# Mutating a minibinder against a nucleoside phosphorylase domain

The surface this binder covers is largely helical, with nonpolar side chains bordered by polar and positively charged ones. It belongs to a nucleoside phosphorylase domain-containing protein from Verrucomicrobiota. The binder has 68 residues and three helices.

Target sequence: MKALVCFAVAQEKQYFHVRESVHALVTGMGARASACTLARLLEVDHPRLIIAAGFAGGLNPELKLGQMIVDDADLSEHGLNLSGPVELFHGKIHSASQVMVTPFEKASLRKETNADAVDMESSALRSIARNHRIPMVALRVITDPYNEALPLDFNQFMNTAGSMRYGKLACHLLRNPSTVSGLIQFQKKLKYAAQQLGETLNILLDAPA

Starting binder: MSRDEEQYKLFQELQKLLEELQNNKDKDPDTKRRQFKKIMKLLYKMFDGDGDPEYFEDPEEVLEEFEE

Computed backbone of the complex, before any changes:
Amino acid sequence: MKALVCFAVAQEKQYFHVRESVHALVTGMGARASACTLARLLEVDHPRLIIAAGFAGGLNPELKLGQMIVDDADLSEHGLNLSGPVELFHGKIHSASQVMVTPFEKASLRKETNADAVDMESSALRSIARNHRIPMVALRVITDPYNEALPLDFNQFMNTAGSMRYGKLACHLLRNPSTVSGLIQFQKKLKYAAQQLGETLNILLDAPA
Amino acid sequence: MSRDEEQYKLFQELQKLLEELQNNKDKDPDTKRRQFKKIMKLLYKMFDGDGDPEYFEDPEEVLEEFEE
């Protein structure tokens, strides 16, 4: 196996094309789910490269919806050339224990961490990869820039297993029907971002080493 | 049908089911339960993808919470 691409949810991988030497793993959301799922896979498979792929919130004002950010601090020693025909923002991705919902939370996090983007999985995946001495890169697409609020506080609807509680979400939408339009608009942004992510991954992983 | 067209149709169906459940409080409990389960499945398809979930919350427990 040449590379393993880790996604938190299937929506992140929908435009990525699996091939014989490149496999995908859907881990679940958050540090615990991502670490447990990857560690279990590595008991039976040994990829030469792990890519932590998926969505991220923007903290740096320069990062816009659909832009790609790469955090490749570990890759300089392992020879993966990320300077191909794709545009990548080279920056720092911080992994948070919860979803950053508001611009205030994003601004506070950027001040605290000096990070360019935020996700929930990259740090945990990197720890597992390092323990197995497998190089890892985090390659994520921005879904919500620094100044945009999410339409819902998704933290209220996640369980500890890294899955969404769809019954509680349904109840919330029934009690707050005006939220549906914001959710639809956010879903459109996620689709656009997933297209950019898949296109970039497909180009980078089809390119000769 | 493209994946984008399927997603848009799922949102339209979601909105319709939410409105029907909100506007028709005279429905029997079994009808409400079935509609609620449909809403949960639509949300799953929108966020997690094409598979069937291994874990759903108990619809009766969550629906009871809503009706309070």

Nothing here is measured in a laboratory: every structure and outcome is a computed prediction. Each design mutates the incumbent, meaning the best binder so far, and is compared with it. Mutations carry forward only when a design becomes the incumbent.

## Design 1: p.Phe47Pro/p.Phe66Ala

Binder Phe47, in helix 2, rests against target Phe154, Tyr166 and Leu183. Binder Phe66, in helix 3, meets target Cys171, Leu174 and Arg175. Is it true that these mutations would impair recognition?

Result: True, predicted recognition is severely impaired. The binder sits differently, Pro47 has no stable contact, and Ala66 keeps only target Leu174. Lost aromatic packing and proline's disruption of a helix may both contribute.

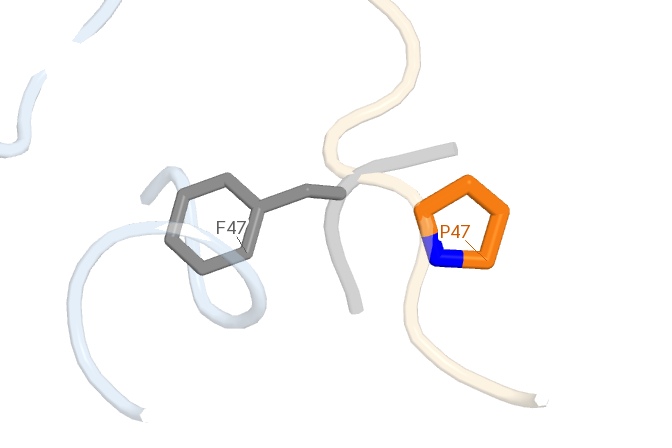
The p.Phe47Pro site, old binder overlaid on the new pose, with the old side chain gray and the new orange; target residues, elsewhere blue, are too distant to draw. Each close-up shows one of several predicted models, with close polar atoms joined by dashes; some don't hold up in repeat predictions, and the text doesn't count them.

## Design 2: p.Phe11Leu/p.Phe66Ile

Binder Phe11, in helix 1, lies against target Ile184 and Gln187. Besides packing, binder Phe66 hydrogen-bonds through its backbone to target Arg175. Do aliphatic replacements give better affinity?

Result: No, predicted affinity is about equal. Leu11 touches target Val180 and Ile184, and Ile66 only target Cys171. Neither ring appears essential when a sizeable nonpolar group remains.

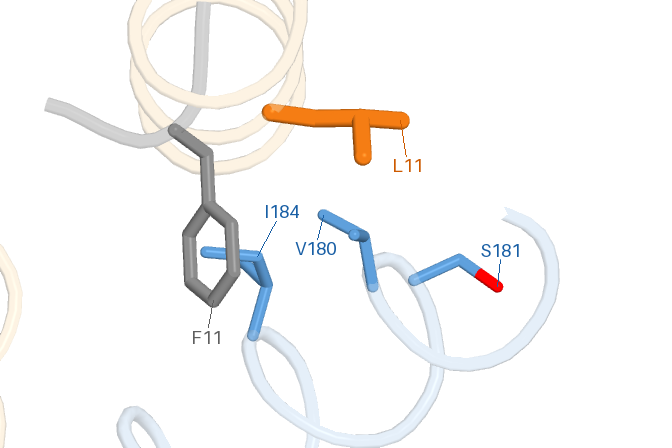
The p.Phe11Leu site, old binder overlaid on the new pose, with target Val180, Ser181 and Ile184.

## Design 3: p.Tyr8Glu/p.Phe66Tyr

Binder Tyr8, in helix 1, has no lasting target contact, while Phe66 covers target Cys171, Leu174 and Arg175. Is binding enhanced in this variant?

Result: Yes, predicted binding is enhanced, and this becomes the incumbent. Glu8 forms a salt bridge with target Lys188, Tyr66 preserves the old ring's contacts, and binder Arg3 gains target Gln14 and Tyr15. Charge pairing plausibly helps, though neither mutation is tested alone.

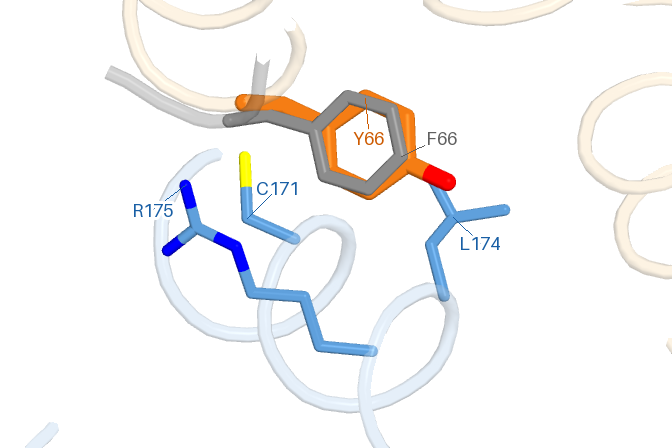
The p.Phe66Tyr site with target Cys171, Leu174 and Arg175.

## Design 4: p.Phe11Trp/p.Gln22Phe/p.Phe36Ser/p.Asp48Val

In binder helix 1, Phe11 touches target Ile184, Gln187 and Lys188, and Gln22 hydrogen-bonds to target Leu174's backbone. In helix 2, Phe36 covers target Gly167, Ala170, Cys171 and Leu174, and Asp48 hydrogen-bonds to target Tyr166. What would you predict for complex formation?

Result: It is predicted to be strongly disfavored. The binder shifts, and Phe22 and Ser36 lack steady partners. Trp11 meets target Val180 and Ile184, and Val48 target Ala10 and Gln11, probably too little to replace the lost packing and hydrogen bonds.

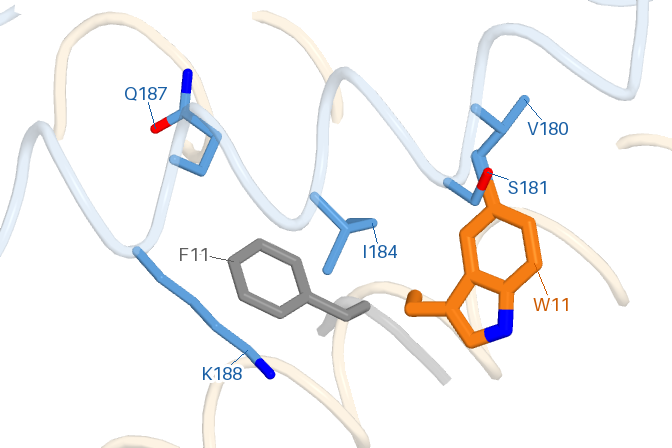
The p.Phe11Trp site with target Val180, Ile184, Gln187 and Lys188.

## Design 5: p.Phe11Tyr/p.Ile39Val/p.Tyr44Lys/p.Asp48Glu

Binder Phe11 lies on target Ile184, Gln187 and Lys188. In binder helix 2, Ile39 touches target Ala170, while Tyr44 and Asp48 contact target Tyr166. Would you judge this a better or a worse binder?

Result: A better binder, by prediction, and the new incumbent. Tyr11 and Lys44 keep their predecessors' partners, while Val39 only grazes target Ala170. Glu48 still holds target Tyr166 and adds backbone-to-backbone hydrogen bonds with target Ala10 and Gln11. These may help, but no single mutation can take the credit.

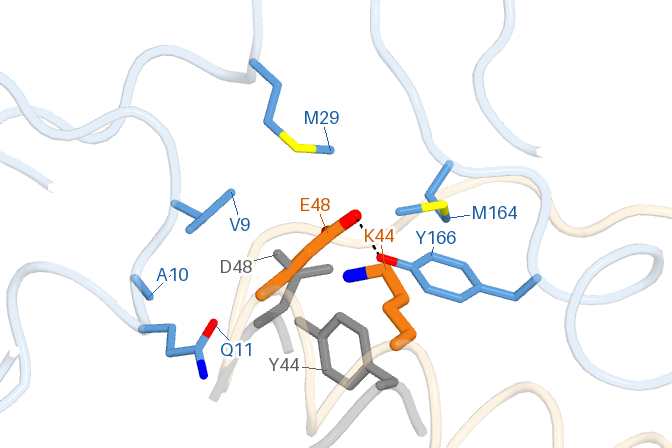
The p.Asp48Glu/p.Tyr44Lys sites with target Ala10, Gln11 and Tyr166.

## Design 6: p.Asp4Glu/p.Leu43Thr

Binder Asp4, in helix 1, forms a salt bridge with target Lys191. Binder Leu43, in helix 2, nestles among target Tyr166, Leu169, Ala170 and Leu173. What happens to the strength of the complex?

Result: It is predicted to weaken greatly. Glu4 keeps the charge but hardly reaches target Lys191, and Thr43 loses target Ala170 and Leu173. Small, polar threonine probably suits this nonpolar patch poorly.

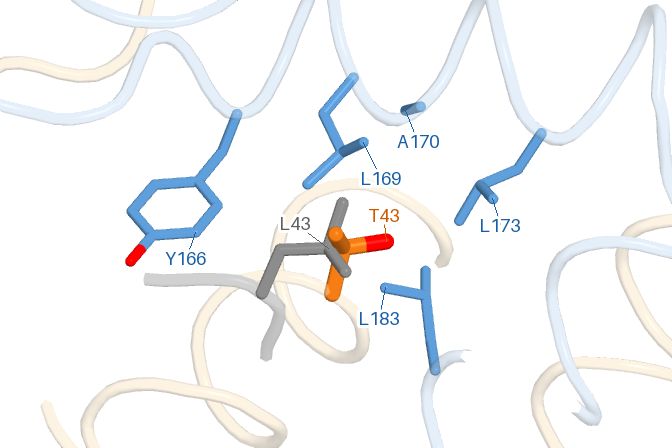
The p.Leu43Thr site with target Tyr166, Leu169, Ala170 and Leu173.

## Design 7: p.Asp4Phe/p.Lys44Ile

Binder Asp4 pairs with target Lys191, and binder Lys44 leans on target Tyr166. Is it true that nonpolar replacements would impair recognition?

Result: True, modelled recognition is impaired. Ile44 still touches target Tyr166, but Phe4 merely brushes target Lys191. The missing salt bridge is a plausible cause, although losing the lysine could also matter.

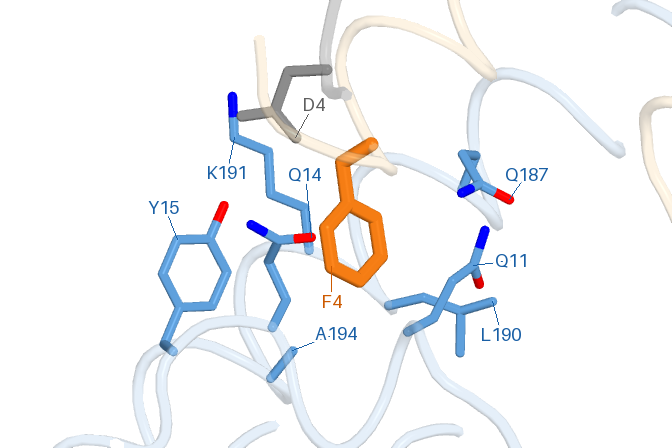
The p.Asp4Phe site, old binder overlaid on the new pose, with target Gln14, Tyr15 and Lys191.

## Design 8: p.Asp4Tyr/p.Phe36Leu/p.Lys44Val/p.Gly49Tyr

Binder Asp4 and Lys44 contact target Lys191 and Tyr166 respectively, and Phe36 covers the patch around target Ala170. Gly49, in a binder loop, skims target Ala10 and Gln11. Does affinity surpass the incumbent's?

Result: No, predicted affinity is poorer. Val44 retains target Tyr166 and Tyr49 reaches target Gln14, but Tyr4 and Leu36 make only glancing contact, and binder Glu48 loses its backbone hydrogen bonds. Any of these losses could contribute.

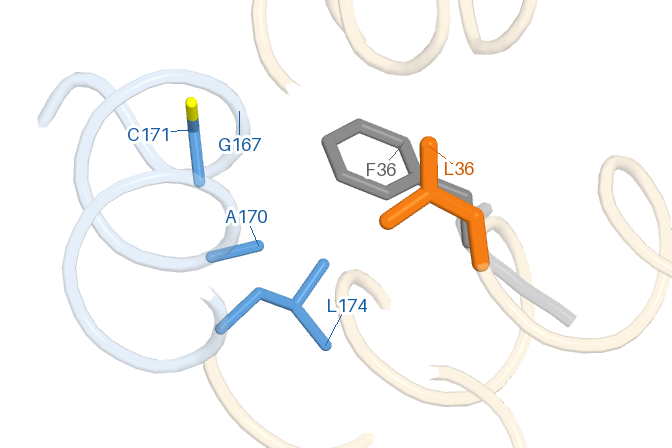
The p.Phe36Leu site with target Gly167, Ala170, Cys171 and Leu174.

## Design 9: p.Leu18Ile/p.Phe47Leu

Binder Leu18, in helix 1, touches target Leu173, Leu174 and Val180. Binder Phe47 sits among target Phe154, Met164, Tyr166, Leu169 and Leu183. Do these mutations enhance binding?

Result: No, computed binding is essentially unaltered. Ile18 loses target Leu173, and Leu47 touches only target Tyr166 and Gln187. The contacts do not explain why so much packing is dispensable.

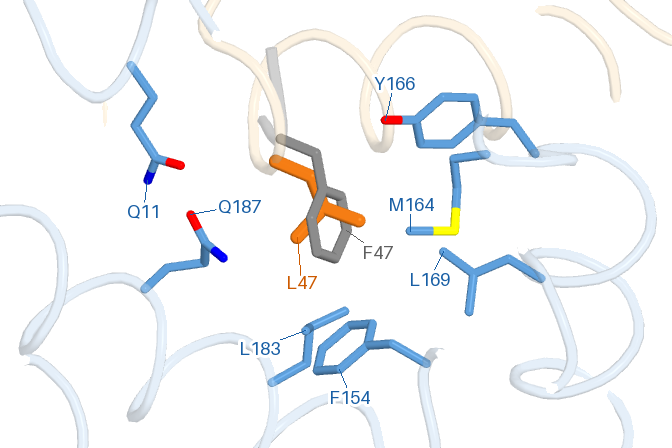
The p.Phe47Leu site with target Phe154, Tyr166, Leu183 and Gln187.

## Design 10: p.Tyr11Val/p.Leu43Phe

Binder Tyr11 spans target Ile184, Gln187 and Lys188, while Leu43 occupies the patch around target Leu169. How do you expect complex formation to respond?

Result: It is predicted to be heavily disfavored. Val11 keeps only target Ile184. Phe43 adds target Leu183, but binder Leu18, Met46 and Phe47 each lose packing. The ring may crowd its neighbors, and valine may be too short.

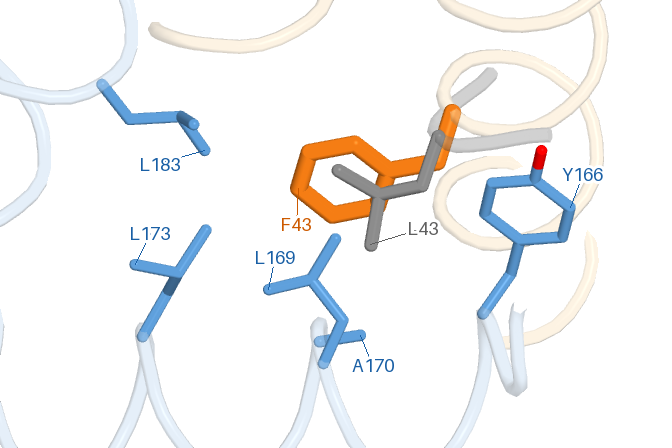
The p.Leu43Phe site with target Tyr166, Leu169, Leu173 and Leu183.

## Design 11: p.Glu8Ala/p.Tyr11Trp

In this incumbent, binder Glu8 only grazes target Lys188, while Tyr11 lies across target Ile184, Gln187 and Lys188. Could you assess whether the binder becomes better or worse?

Result: A worse binder is predicted. Ala8 has no steady partner. Trp11 gains target Val180 and Leu183 but loses Lys188, while binder Leu18 and Met46 give up those same nonpolar partners. The bulky ring may be displacing them, and the lost charge may also count.

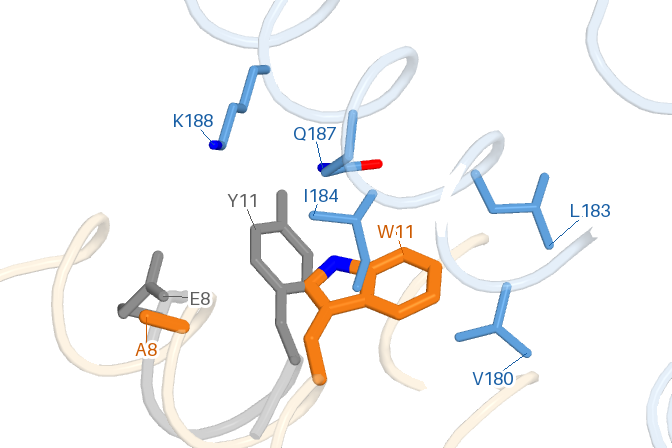
The p.Tyr11Trp/p.Glu8Ala sites with target Val180, Leu183, Ile184 and Lys188.

## Design 12: p.Ser2Thr/p.Phe47Leu

Ser2, in the binder's opening loop, has no lasting target contact, whereas Phe47 meets the cluster around target Phe154. What do these mutations do to the complex's strength?

Result: Nothing notable is predicted. Thr2 stays unengaged, and Leu47 again meets target Tyr166 and Gln187, suggesting that leucine is an adequate substitute.

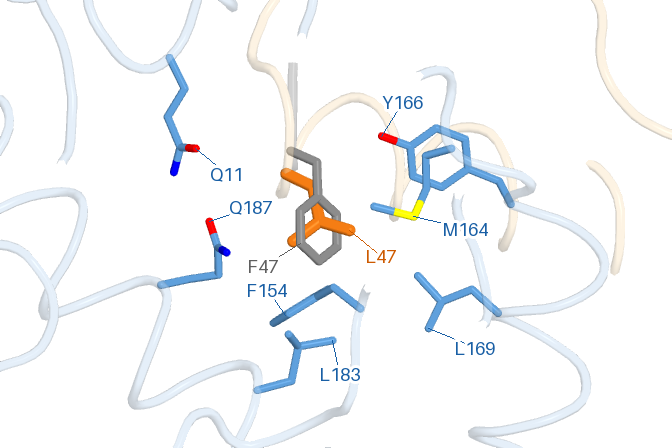
The p.Phe47Leu site with target Phe154, Met164, Tyr166 and Gln187.

## Design 13: p.Arg3Leu/p.Gln7Tyr/p.Phe47Asn/p.Glu57Tyr

Binder Arg3 and Gln7, in helix 1, hydrogen-bond to target Gln14, and Phe47 occupies its nonpolar cluster. Binder loop residue Glu57 touches target Arg165 and hydrogen-bonds to the backbone of target Gly167 and Lys168. Is it true that recognition would suffer?

Result: True, predicted recognition suffers badly. The binder shifts, bringing Leu3 and Tyr7 against target Lys191. Asn47 retains only target Tyr166, and Tyr57 disengages. Lost hydrogen bonds and a polar residue facing the cluster probably share responsibility.

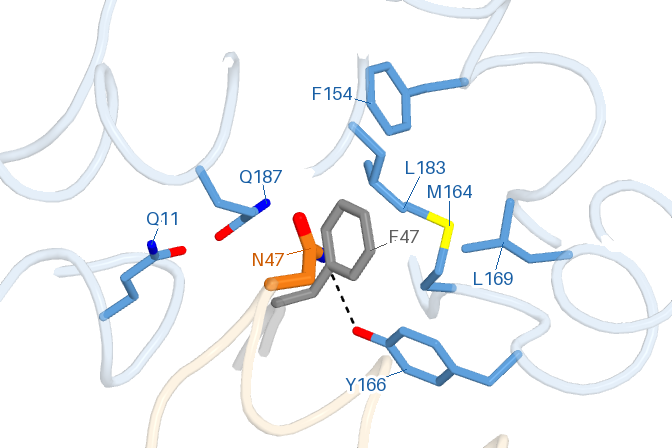
The p.Phe47Asn site with target Phe154, Tyr166, Leu169 and Leu183.

## Design 14: p.Thr31Val/p.Phe47Leu

Binder Thr31, in helix 2, has no steady target partner, while Phe47 contacts target Phe154, Tyr166 and their neighbors. Is affinity better than the incumbent's?

Result: No, expected affinity is about equal. Val31 remains unengaged, and Leu47 touches target Tyr166 and Gln187. Position 47 apparently does not require a ring.

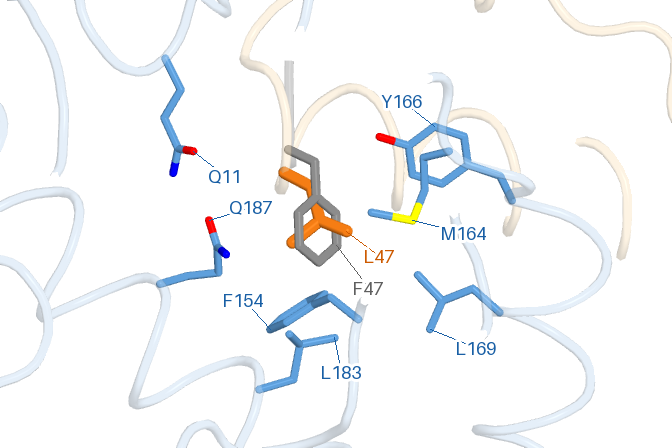
The p.Phe47Leu site with target Tyr166, Leu169, Leu183 and Gln187.

## Design 15: p.Leu43Met/p.Lys44Leu

Binder Leu43 and Lys44 share target Tyr166, with Leu43 also reaching target Leu169, Ala170 and Leu173. Does this variant enhance binding?

Result: No, predicted binding is sharply diminished. Both new residues keep the old partners, but binder Met46 and Glu48 lose backbone hydrogen bonds to the target's Ala10–Gln11 segment. Helix 2 may sit less well, though the contacts only partly explain so large a drop.

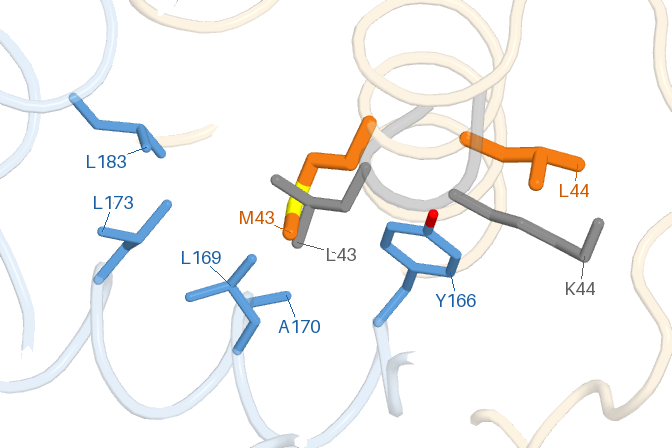
The p.Leu43Met/p.Lys44Leu sites with target Tyr166, Leu169, Ala170 and Leu173.

## Design 16: p.Tyr11Arg/p.Leu43Tyr/p.Glu48Asp/p.Glu54Arg

Binder Tyr11 packs around target Ile184, Leu43 around target Leu169, and Glu48 bonds to target Ala10, Gln11 and Tyr166. Binder loop residue Glu54 has no stable contact. What is your forecast for complex formation?

Result: It is predicted to be strongly disfavored. In a shifted pose, Arg11 approaches the like-charged target Lys191, Tyr43 trades target Ala170 and Leu173 for Gln187, and Asp48 keeps only target Tyr166. Arg54 stays unengaged. Repulsion and poorer nonpolar fit are likely contributors.

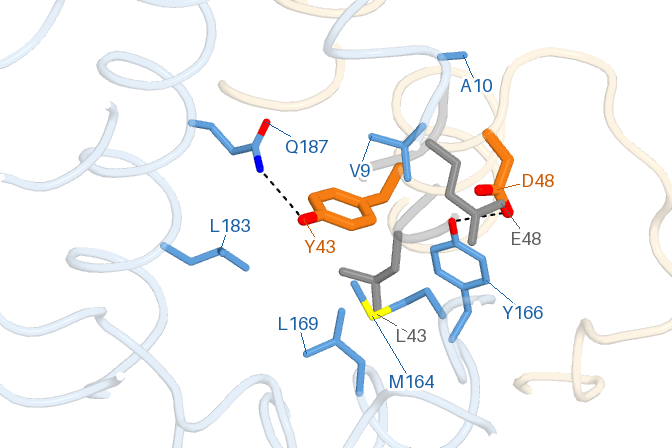
The p.Leu43Tyr/p.Glu48Asp sites with target Ala10, Tyr166, Leu169 and Gln187.

## Design 17: p.Leu43Ala/p.Glu54Leu

Binder Leu43 contacts target Tyr166, Leu169, Ala170 and Leu173, while Glu54 has no regular partner. Would you call this a better or a worse binder?

Result: A far worse binder is predicted. The pose moves, Ala43 scarcely reaches target Tyr166 and Leu169, and Leu54 finds no steady contact. Alanine probably leaves the patch underfilled.

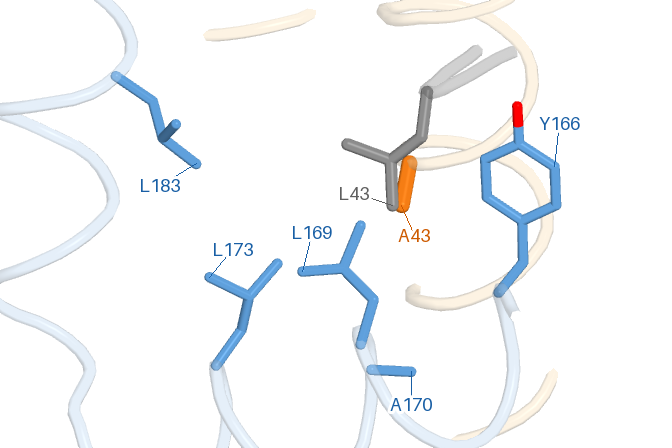
The p.Leu43Ala site with target Tyr166, Leu169, Ala170 and Leu173.

## Which design is best overall?

Design 5 remains the incumbent, carrying p.Tyr8Glu/p.Phe11Tyr/p.Ile39Val/p.Tyr44Lys/p.Asp48Glu/p.Phe66Tyr. It is predicted to bind better than the start, with a confidently modelled interface.

Final binder: MSRDEEQEKLYQELQKLLEELQNNKDKDPDTKRRQFKKVMKLLKKMFEGDGDPEYFEDPEEVLEEYEE

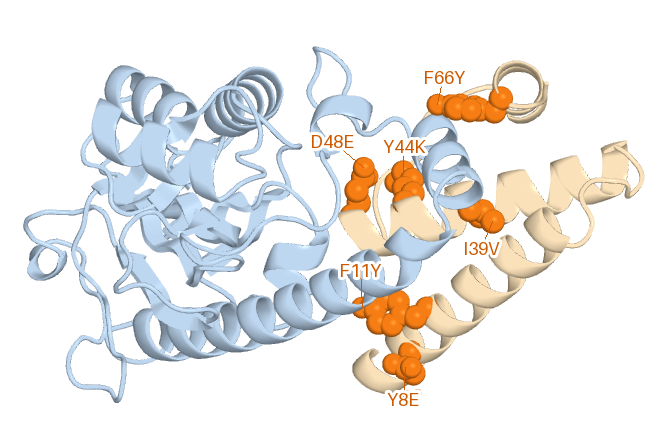
The whole final complex, target pale blue and binder pale orange, with side chains that differ from the start as orange spheres.

## What does this target want from a binder?

The predictions favor a closely fitted nonpolar face on binder helix 2. Leu43 faces target Tyr166, Leu169, Ala170 and Leu173, and every design replacing it fares far worse, although each carries other mutations too. Position 47 accepts phenylalanine or leucine, and Phe36 covers the patch around target Ala170 more fully than leucine or serine does.

On binder helix 1, the predictions favor tyrosine or phenylalanine at 11, against target Ile184, with leucine also tolerated, and leucine or isoleucine at 18. Binder position 66 accommodates tyrosine, phenylalanine or isoleucine beside target Cys171. Polar contacts complete the rim: binder Asp4 with target Lys191, binder Glu48 with target Ala10, Gln11 and Tyr166, and binder Glu57 with the backbone of target Gly167 and Lys168.

Judging from combined mutations, the changes to avoid in the binder are replacing Leu43 or Asp4, proline or asparagine at 47, tryptophan, valine or arginine at 11, and aliphatic replacements for Lys44. The predictions favor side chains that fit their own patch while preserving their neighbors' contacts.